Engineer: An arginine stands out at this site, set in a short, glycine-flanked loop on a surface otherwise rich in acidic residues. The target is the bacterial RNA-binding protein KhpA, and the binder is an antibody Fv.

The target sequence is: MKEFLEYVARSLVDKPEAVHIDVEDDEGEVTLTLMVDEADMGRVIGRDGRIANAIRSLLRVMAARSGQHVELEIEPND

The starting design is: VH: EVQLVESGGGLVQPGGSLRLSCAASGFTLKYYRIHWVRQAPGKGLEWVAAIFPVAGSIYYADSVKGRFTISADTSKNTAYLQMNSLRAEDTAVYYCSRDLFSPTSGVWGQGTLVTVSS VL: DIQMTQSPSSLSASVGDRVTITCRASQDIYRKLAWYQQKPGKAPKLLIYSAKKLESGVPSRFSGSRSGTDFTLTISSLQPEDFATYYCQQLYSPYRTFGQGTKVEIK

Predicted complex (target, then binder):
């Protein structure tokens, strides 16, 4: 899940070197926090949240195959 | 420094209108979810509305839907709450606050008082 | 529609007491819960986010915990500046619902 999210995020942003992902796993409840440069927030969220929601849907399918639940959080660096 | 400053509160008669402003500084408002939260005198916090300008998302509490309109002018780094058909129960201090797609942030304005009374 | 049931509505305590406030969500919200402190005439101040994480500058006597849909704010040794009203808020849905609040008063 982390590697997939990192690949997608780095492909969408202007500053791929600023992409960082924090992973929290609480007994199969996984939270992925995607951190990007502030100016790249729009590129990862998309109009009407379409990009973030598409990524979230794919992550949920991946997590469900392992019996996990995943939440995607997105925030600017620093 | 990161700040939110509310303005536009005052005394208004029932059925009247007011427009509140939430001016942001120290960050680009467009990239954050901005909330209006109100607190009636001696009561708890009530979430009112949210806008996420970059996503184009807007949400309202059932108690204000159809009467209140949230908006943002990203060129002025300011969010607005247009309040129409005001009622006595809308009397409150109105705060704006910022959060993200992440769990929350600690940035709140000082509040602006709206009094709806004859 | 996520309801947050906070208890107690008020409590009285002395300086040095251990204080516990609870909040129950009407559905699973995972770790998407924040705790706020509010003093009269002031905006709410964030204490805890993601159920357990201490906001920067908040004293370590504050802590959060989670068991399923039950969330707890604990003040390990109450200080004079901790007499305030405390609120939980769910952040799982975009409709950022609050608990009704808990007033912590001096005994």
């Amino acid at each position: 899940m982390k590697e997939f999210l990192e690949y997608v995020a780095r492909s969408l942003v202007d500053k791929p070197e600023a992409v960082h992902i924090d992973v929290e796993d609480d007994e199969g409840e996984v939270t992925l926090t995607l951190m990007v440069d502030e100016a790249d927030m729009g590129r990862v969220i998309g109009r009407d949240g379409r990009i973030a929601n598409a990524i979230r849907s794919l992550l949920r399918v991946m997590a469900a195959r392992s019996g996990q639940h995943v939440e995607l959080e997105i925030e600017p660096n620093d | 420094e990161v700040q939110l400053v509310e303005s536009g509160g005052g005394l208004v008669q029932p059925g009247g209108s007011l427009r509140l402003s939430c001016a942001a500084s120290g960050f680009t408002l467009k990239y954050y979810r901005i909330h209006w939260v109100r607190q009636a005198p001696g009561k708890g916090l009530e979430w009112v509305a949210a806008i996420f300008p970059v996503a184009g998302s807007i949400y309202y509490a059932d108690s204000v839907k159809g009467r209140f309109t949230i908006s943002a002018d990203t060129s002025k780094n300011t969010a607005y709450l247009q309040m129409n058909s005001l009622r006595a129960e809308d009397t409150a201090v109105y705060y704006c606050s910022r959060d993200l797609f992440s769990p929350t942030s600690g940035v709140w304005g000082q509040g602006t008082l709206v009094t709806v009374s004859s | 529609d996520i309801q947050m049931t906070q208890s107690p509505s008020s409590l009285s305590a002395s300086v040095g007491d251990r204080v516990t406030i609870t909040c129950r969500a009407s559905q699973d919200i995972y770790r998407k819960l924040a705790w706020y402190q509010q003093k009269p005439g002031k905006a709410p101040k964030l204490l805890i986010y993601s159920a357990k994480k201490l906001e920067s500058g908040v004293p370590s006597r504050f802590s959060g915990s989670r068991s399923g849909t039950d969330f707890t704010l604990t003040i390990s040794s109450l200080q004079p500046e901790d007499f305030a009203t405390y609120y939980c808020q769910q952040l799982y849905s975009p409709y950022r619902t609050f608990g009704q609040g808990t007033k912590v008063e001096i005994k």

What kind of evidence do we have?

Analyst: Every structure and outcome here is computed, with no binding measurements behind it. H: and L: mark the binder's heavy and light chains, each numbered sequentially, and residues without a prefix belong to the target. The starting design has no reliably predicted position on KhpA.

Engineer: The first trial pairs H:Ser102 to Asp, in CDR-H3, with L:Arg31 to Thr, in CDR-L1. Does predicted binding improve?

Analyst: No, it declines. Neither version docks convincingly, so there are no contacts to compare. Both swaps make the binder more negative, which may suit an acidic target poorly, but their effects can't be separated.

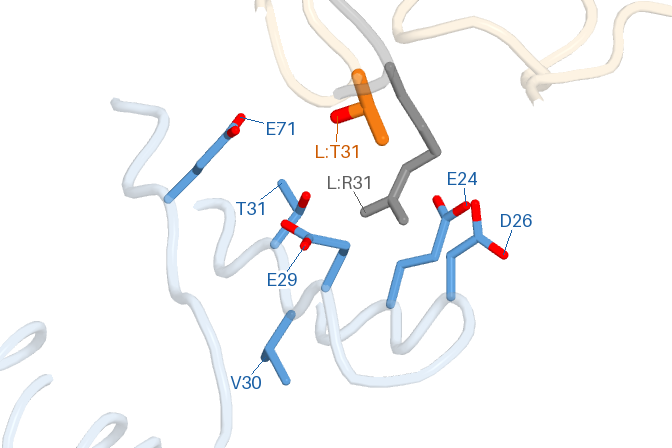
L:Arg31 to Thr near target Asp26, Glu29 and Glu71, with the old side chain gray, the new one orange and target residues blue. Each close-up shows one of several predicted models, with close polar atoms joined by dashes; the discussion ignores those that don't recur across predictions.

Engineer: Take H:Tyr31 to Phe with H:Tyr32 to Asp, both in CDR-H1. Stronger binder, weaker binder or no change?

Analyst: A weaker binder, by prediction. One position loses a hydroxyl, and the other trades a ring for a negative charge. The placement stays uncertain, so contacts offer no explanation.

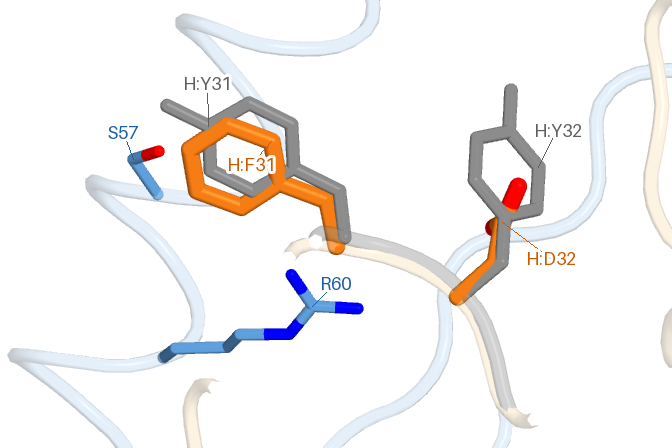
H:Tyr31 to Phe and H:Tyr32 to Asp, with the old binder laid onto the new pose and target Ser57 and Arg60 drawn.

Engineer: How does predicted affinity change with H:Ala55 to Leu, in CDR-H2?

Analyst: It falls. Leucine adds hydrophobic bulk, but the binder still finds no dependable pose and the cause is unclear. The starting design remains the current lead.

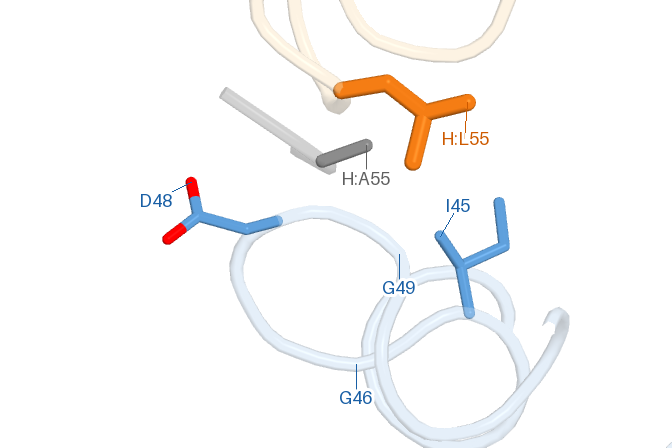
H:Ala55 to Leu beside target Ile45, Gly46, Asp48 and Gly49.

Engineer: With H:Tyr31 to Val alone, is modelled binding increased, decreased or unchanged?

Analyst: Greatly increased, and this becomes the current lead. A well-defined complex appears, with H:Val31 resting against Glu38 and Met41 in a target helix. A compact, branched side chain probably fits where the tyrosine ring is too large. Elsewhere in this pose, H:Phe52 lies against Ile45, and L:Arg31 reaches the acidic strands.

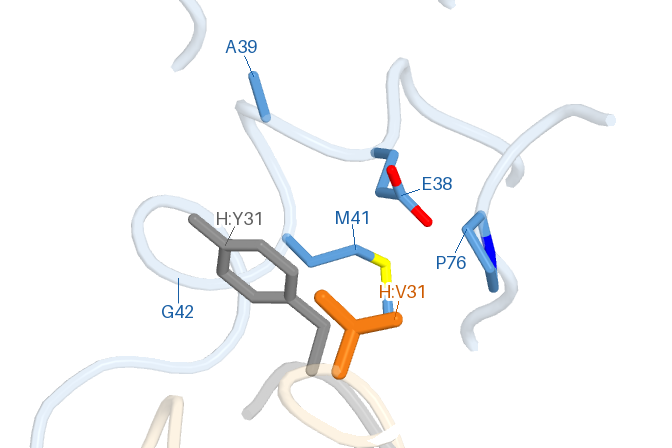
H:Tyr31 to Val among target Glu38, Met41, Gly42 and Pro76.

Engineer: Is predicted binding gained or reduced with H:Tyr32 to Gln plus L:Arg31 to Tyr?

Analyst: Sharply reduced, and the pose becomes unreliable. In the current lead, H:Tyr32 lies against Pro76. L:Arg31 forms salt bridges with Glu29 and Glu71, hydrogen bonds to the backbones of Glu29 and Val30, and bonds to Glu71 through its own backbone. Tyrosine cannot replace those charge pairs, and glutamine may cover the proline less well. Either swap could be responsible.

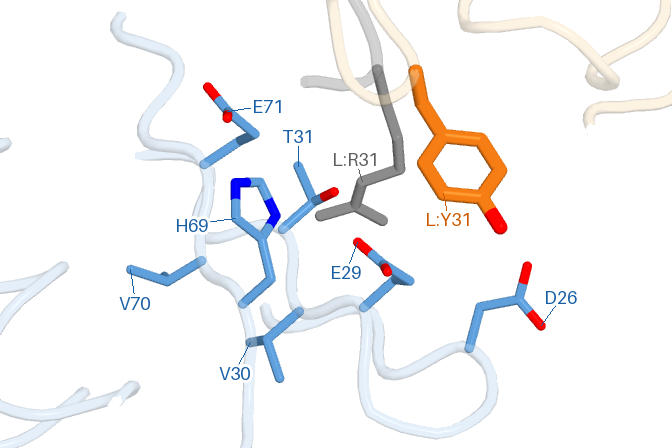
L:Arg31 to Tyr near target Glu29, Val30, His69 and Glu71.

Engineer: Relative to the current lead, would H:Phe52 to Ile with H:Leu100 to Ala be expected to raise or lower binding?

Analyst: Lower it, most likely. H:Phe52 in CDR-H2 touches Ile45, and H:Leu100 in CDR-H3 touches Met41, whereas neither smaller replacement keeps a lasting contact. That suggests poorer coverage of the helix's hydrophobic face. L:Arg31 also shifts, gaining a salt bridge to Asp26 while losing its hydrogen bonds to Val30 and Glu71 and its packing against Glu71.

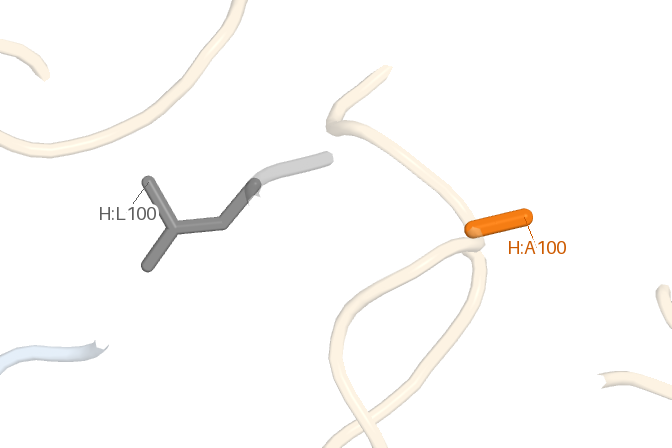
H:Leu100 to Ala, with the old binder laid onto the new pose and no target residue close enough to draw.

Engineer: Does H:Thr28 to Arg, in CDR-H1, improve on the current lead?

Analyst: No, predicted binding is on a par, so the threonine stays. It hydrogen bonds to Glu38, while arginine makes a salt bridge instead, and both nestle against that residue. One polar contact seems to substitute for another. L:Arg31 loses the same Val30 and Glu71 contacts as in the previous trial, so those may be dispensable.

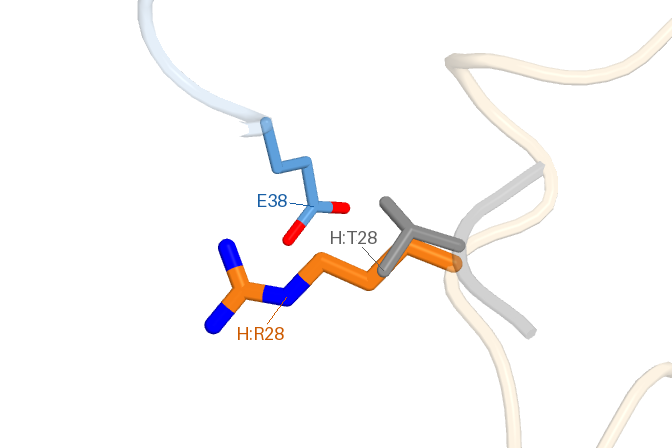
H:Thr28 to Arg beside target Glu38.

Engineer: Where does L:Arg31 to Asp belong: stronger, weaker or no change?

Analyst: It is predicted to be a much weaker binder, with no trustworthy pose. A residue that pairs with Glu29 and Glu71 gives way to a short side chain that should repel them. This swap isolates the position, and the trials containing threonine or tyrosine there are also consistent with a need for positive charge.

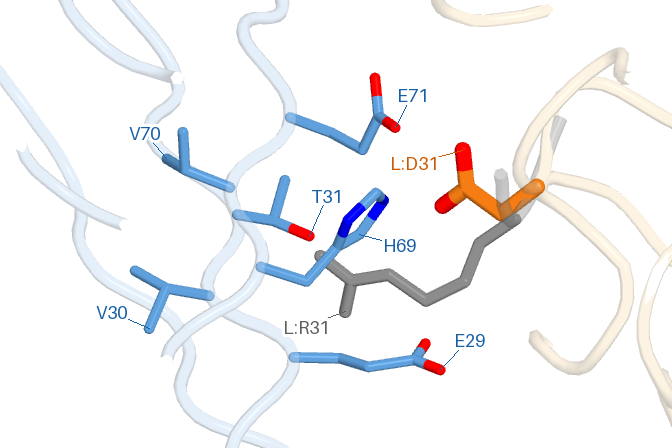
L:Arg31 to Asp near target Glu29, Val30, His69 and Glu71.

Engineer: What happens to predicted affinity with H:Tyr32 to Arg?

Analyst: It rises, and the swap joins H:Val31 in the current lead. Both tyrosine and arginine lie against Pro76. Arginine may preserve that packing while its charge suits the acidic surroundings, although it makes no salt bridge of its own. L:Arg31 now leans on Asp26 and pairs with its charge, giving up the Val30 and Glu71 hydrogen bonds and the Glu71 packing.

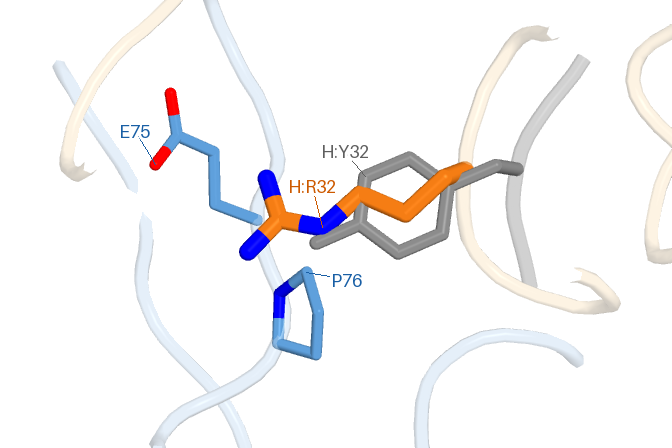
H:Tyr32 to Arg beside target Glu75 and Pro76.

Engineer: How would you classify H:Phe52 to Tyr together with H:Gly56 to Tyr, both in CDR-H2?

Analyst: Modelled binding is essentially unchanged, and neither swap is kept. H:Tyr52 covers Ile45 as phenylalanine does, so the extra hydroxyl looks tolerable. H:Gly56 only grazes Asp48, while tyrosine there settles against Arg47, the loop arginine. The pair adds contact without a net benefit.

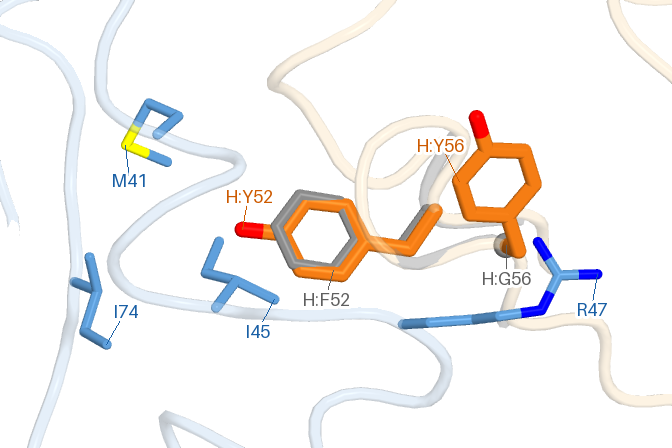
H:Phe52 to Tyr and H:Gly56 to Tyr near target Met41, Ile45, Arg47 and Ile74.

Engineer: Does H:Phe52 to Lys gain or reduce predicted binding?

Analyst: It reduces it severely, and the model no longer places the binder with confidence. A flexible, charged side chain replaces the ring that covers Ile45. Alongside the isoleucine and tyrosine trials, this suggests that the position needs a broad aromatic surface.

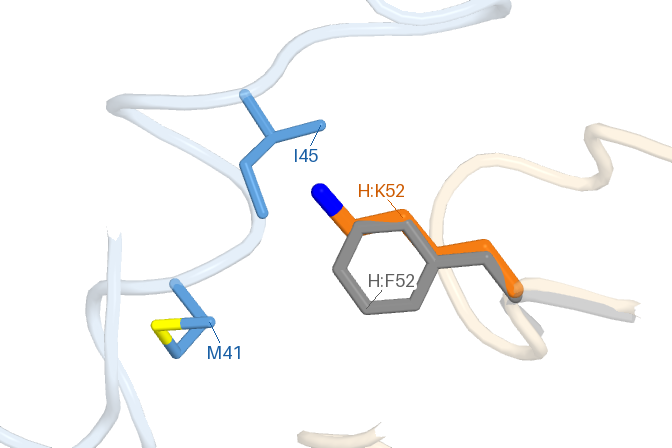
H:Phe52 to Lys, with the variant laid onto the earlier design's pose near target Met41 and Ile45.

Engineer: Should we expect H:Gly56 to Lys to raise or lower binding?

Analyst: Lower it, in all likelihood. Where glycine merely brushes Asp48, lysine brings a positive charge close to Arg47. L:Arg31 also stops packing against Asp26. Since a bulky tyrosine appears tolerated here, repulsion is a likelier cause than size. Local charge can matter even on a largely acidic target.

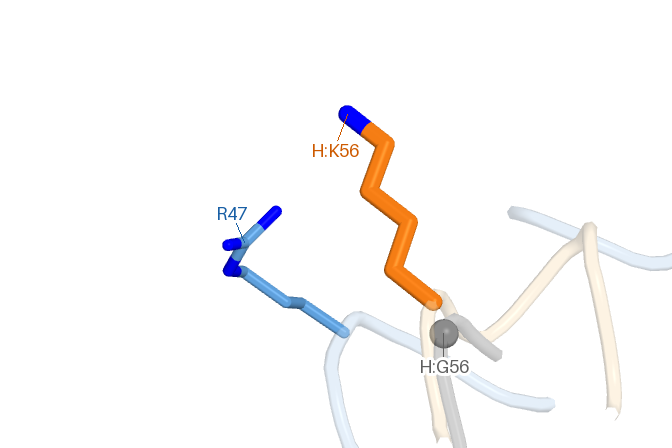
H:Gly56 to Lys beside target Arg47.

Engineer: Is H:Arg32 to Gly an improvement over the current lead?

Analyst: No, predicted binding declines steeply, and the docking becomes uncertain. Glycine leaves no side chain to meet Pro76, removes the charge and may loosen CDR-H1. Tyrosine and arginine both support a defined pose, so a large side chain seems more fundamental here than charge.

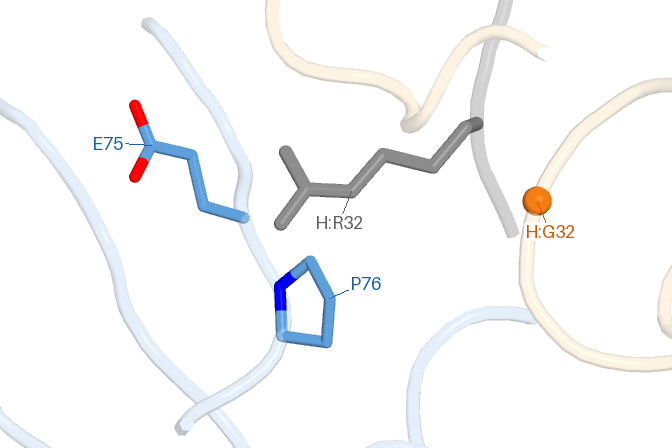
H:Arg32 to Gly beside target Glu75 and Pro76.

Engineer: Consider L:Tyr30 to Ser in CDR-L1 with L:Tyr92 to Trp in CDR-L3. Stronger, weaker or the same?

Analyst: Weaker, as modelled. L:Tyr30 rests on Glu29 and His69, but serine only skims Glu29 and Glu71. Tryptophan makes fuller contact with Glu71 than L:Tyr92 does, while L:Arg31 loses both its packing and its salt bridge with Asp26. The losses around CDR-L1 plausibly outweigh the new contact, though neither swap is tested alone.

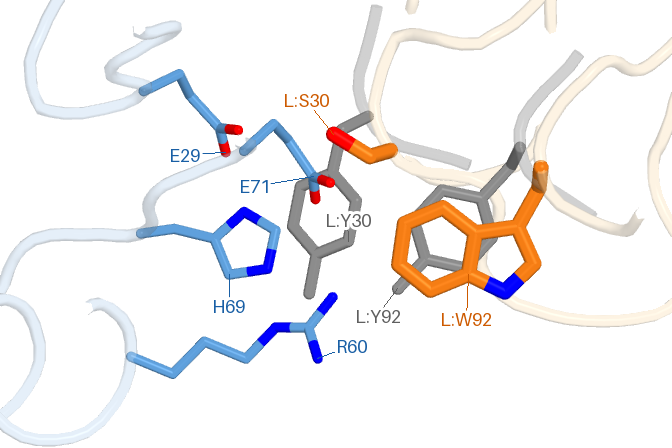
L:Tyr30 to Ser and L:Tyr92 to Trp near target Glu29, Arg60, His69 and Glu71.

Engineer: What is the change in predicted affinity from H:Leu100 to Lys plus H:Pro103 to Ile, both in CDR-H3?

Analyst: It rises, and both swaps enter the current lead. Going into this trial, H:Leu100 no longer holds Met41 steadily, and H:Pro103 has no stable contact either. H:Lys100 also stays clear of the target, but H:Ile103 fits against Met35 and Glu75 and hydrogen bonds to Glu75 through its backbone. Nearby, H:Ser102 gains hydrogen bonds to Thr33 and Glu73, and the H:Thr104 backbone gains one to Glu75.

Replacing proline frees a backbone NH and may let the loop settle along the target's strand. Lysine could also help through its overall charge, so the credit belongs to the pair.

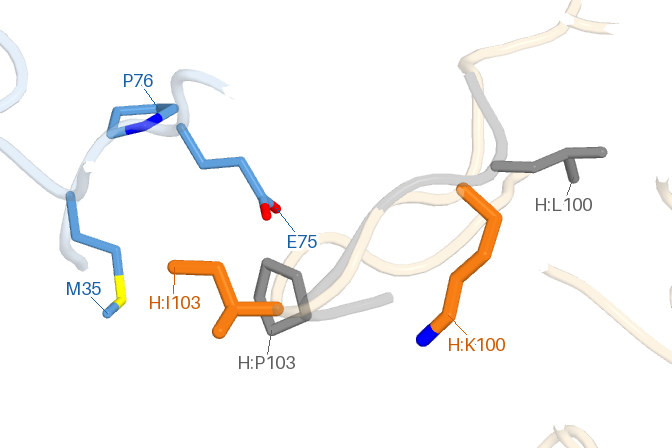
H:Pro103 to Ile and H:Leu100 to Lys near target Met35, Glu75 and Pro76.

Engineer: Which design is best overall?

Analyst: The one carrying H:Tyr31 to Val, H:Tyr32 to Arg, H:Leu100 to Lys and H:Pro103 to Ile, with the light chain unchanged. It has a confidently modelled interface and is predicted to bind far better than the start.

Its sequence is: VH: EVQLVESGGGLVQPGGSLRLSCAASGFTLKVRRIHWVRQAPGKGLEWVAAIFPVAGSIYYADSVKGRFTISADTSKNTAYLQMNSLRAEDTAVYYCSRDKFSITSGVWGQGTLVTVSS VL: DIQMTQSPSSLSASVGDRVTITCRASQDIYRKLAWYQQKPGKAPKLLIYSAKKLESGVPSRFSGSRSGTDFTLTISSLQPEDFATYYCQQLYSPYRTFGQGTKVEIK

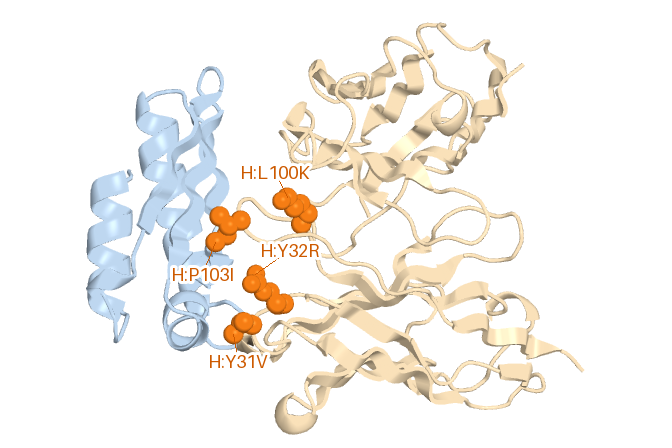
The whole final complex, with the target pale blue, the binder pale orange and the side chains that differ from the start as orange spheres.

Engineer: So what does this target want from a binder?

Analyst: The predictions favor a heavy chain that fits the hydrophobic patches. That means a compact residue like H:Val31 against Glu38, Met41 and Pro76, a large one like H:Arg32 over Pro76, and an aromatic ring at H:52 on Ile45. H:Thr28 supplies a polar partner for Glu38. In CDR-H3, they favor hydrophobic H:Ile103 against Met35, with H:Ser102 bonding to Thr33 and Glu73 and the backbone from H:102 to H:104 bonding to Glu75.

On the light chain, they favor positive charge facing the acidic strands, especially L:Arg31 at Asp26 and Glu29, with the L:Tyr30 ring beside it on His69. L:Lys32 pairs with Glu73, L:Lys52 with Asp26, L:Lys53 with Glu24 and the framework's L:Arg66 with Glu29, although no trial tests these.

They disfavor tyrosine at H:31, glycine at H:32, acid at L:31, and lysine facing either Ile45 or Arg47. H:Arg33 still sits near the like charge of Arg56, with an untested effect. Positive charge is favored where the target's nearby residues are acidic, and should be kept away from its hydrophobic helix face and its loop arginine.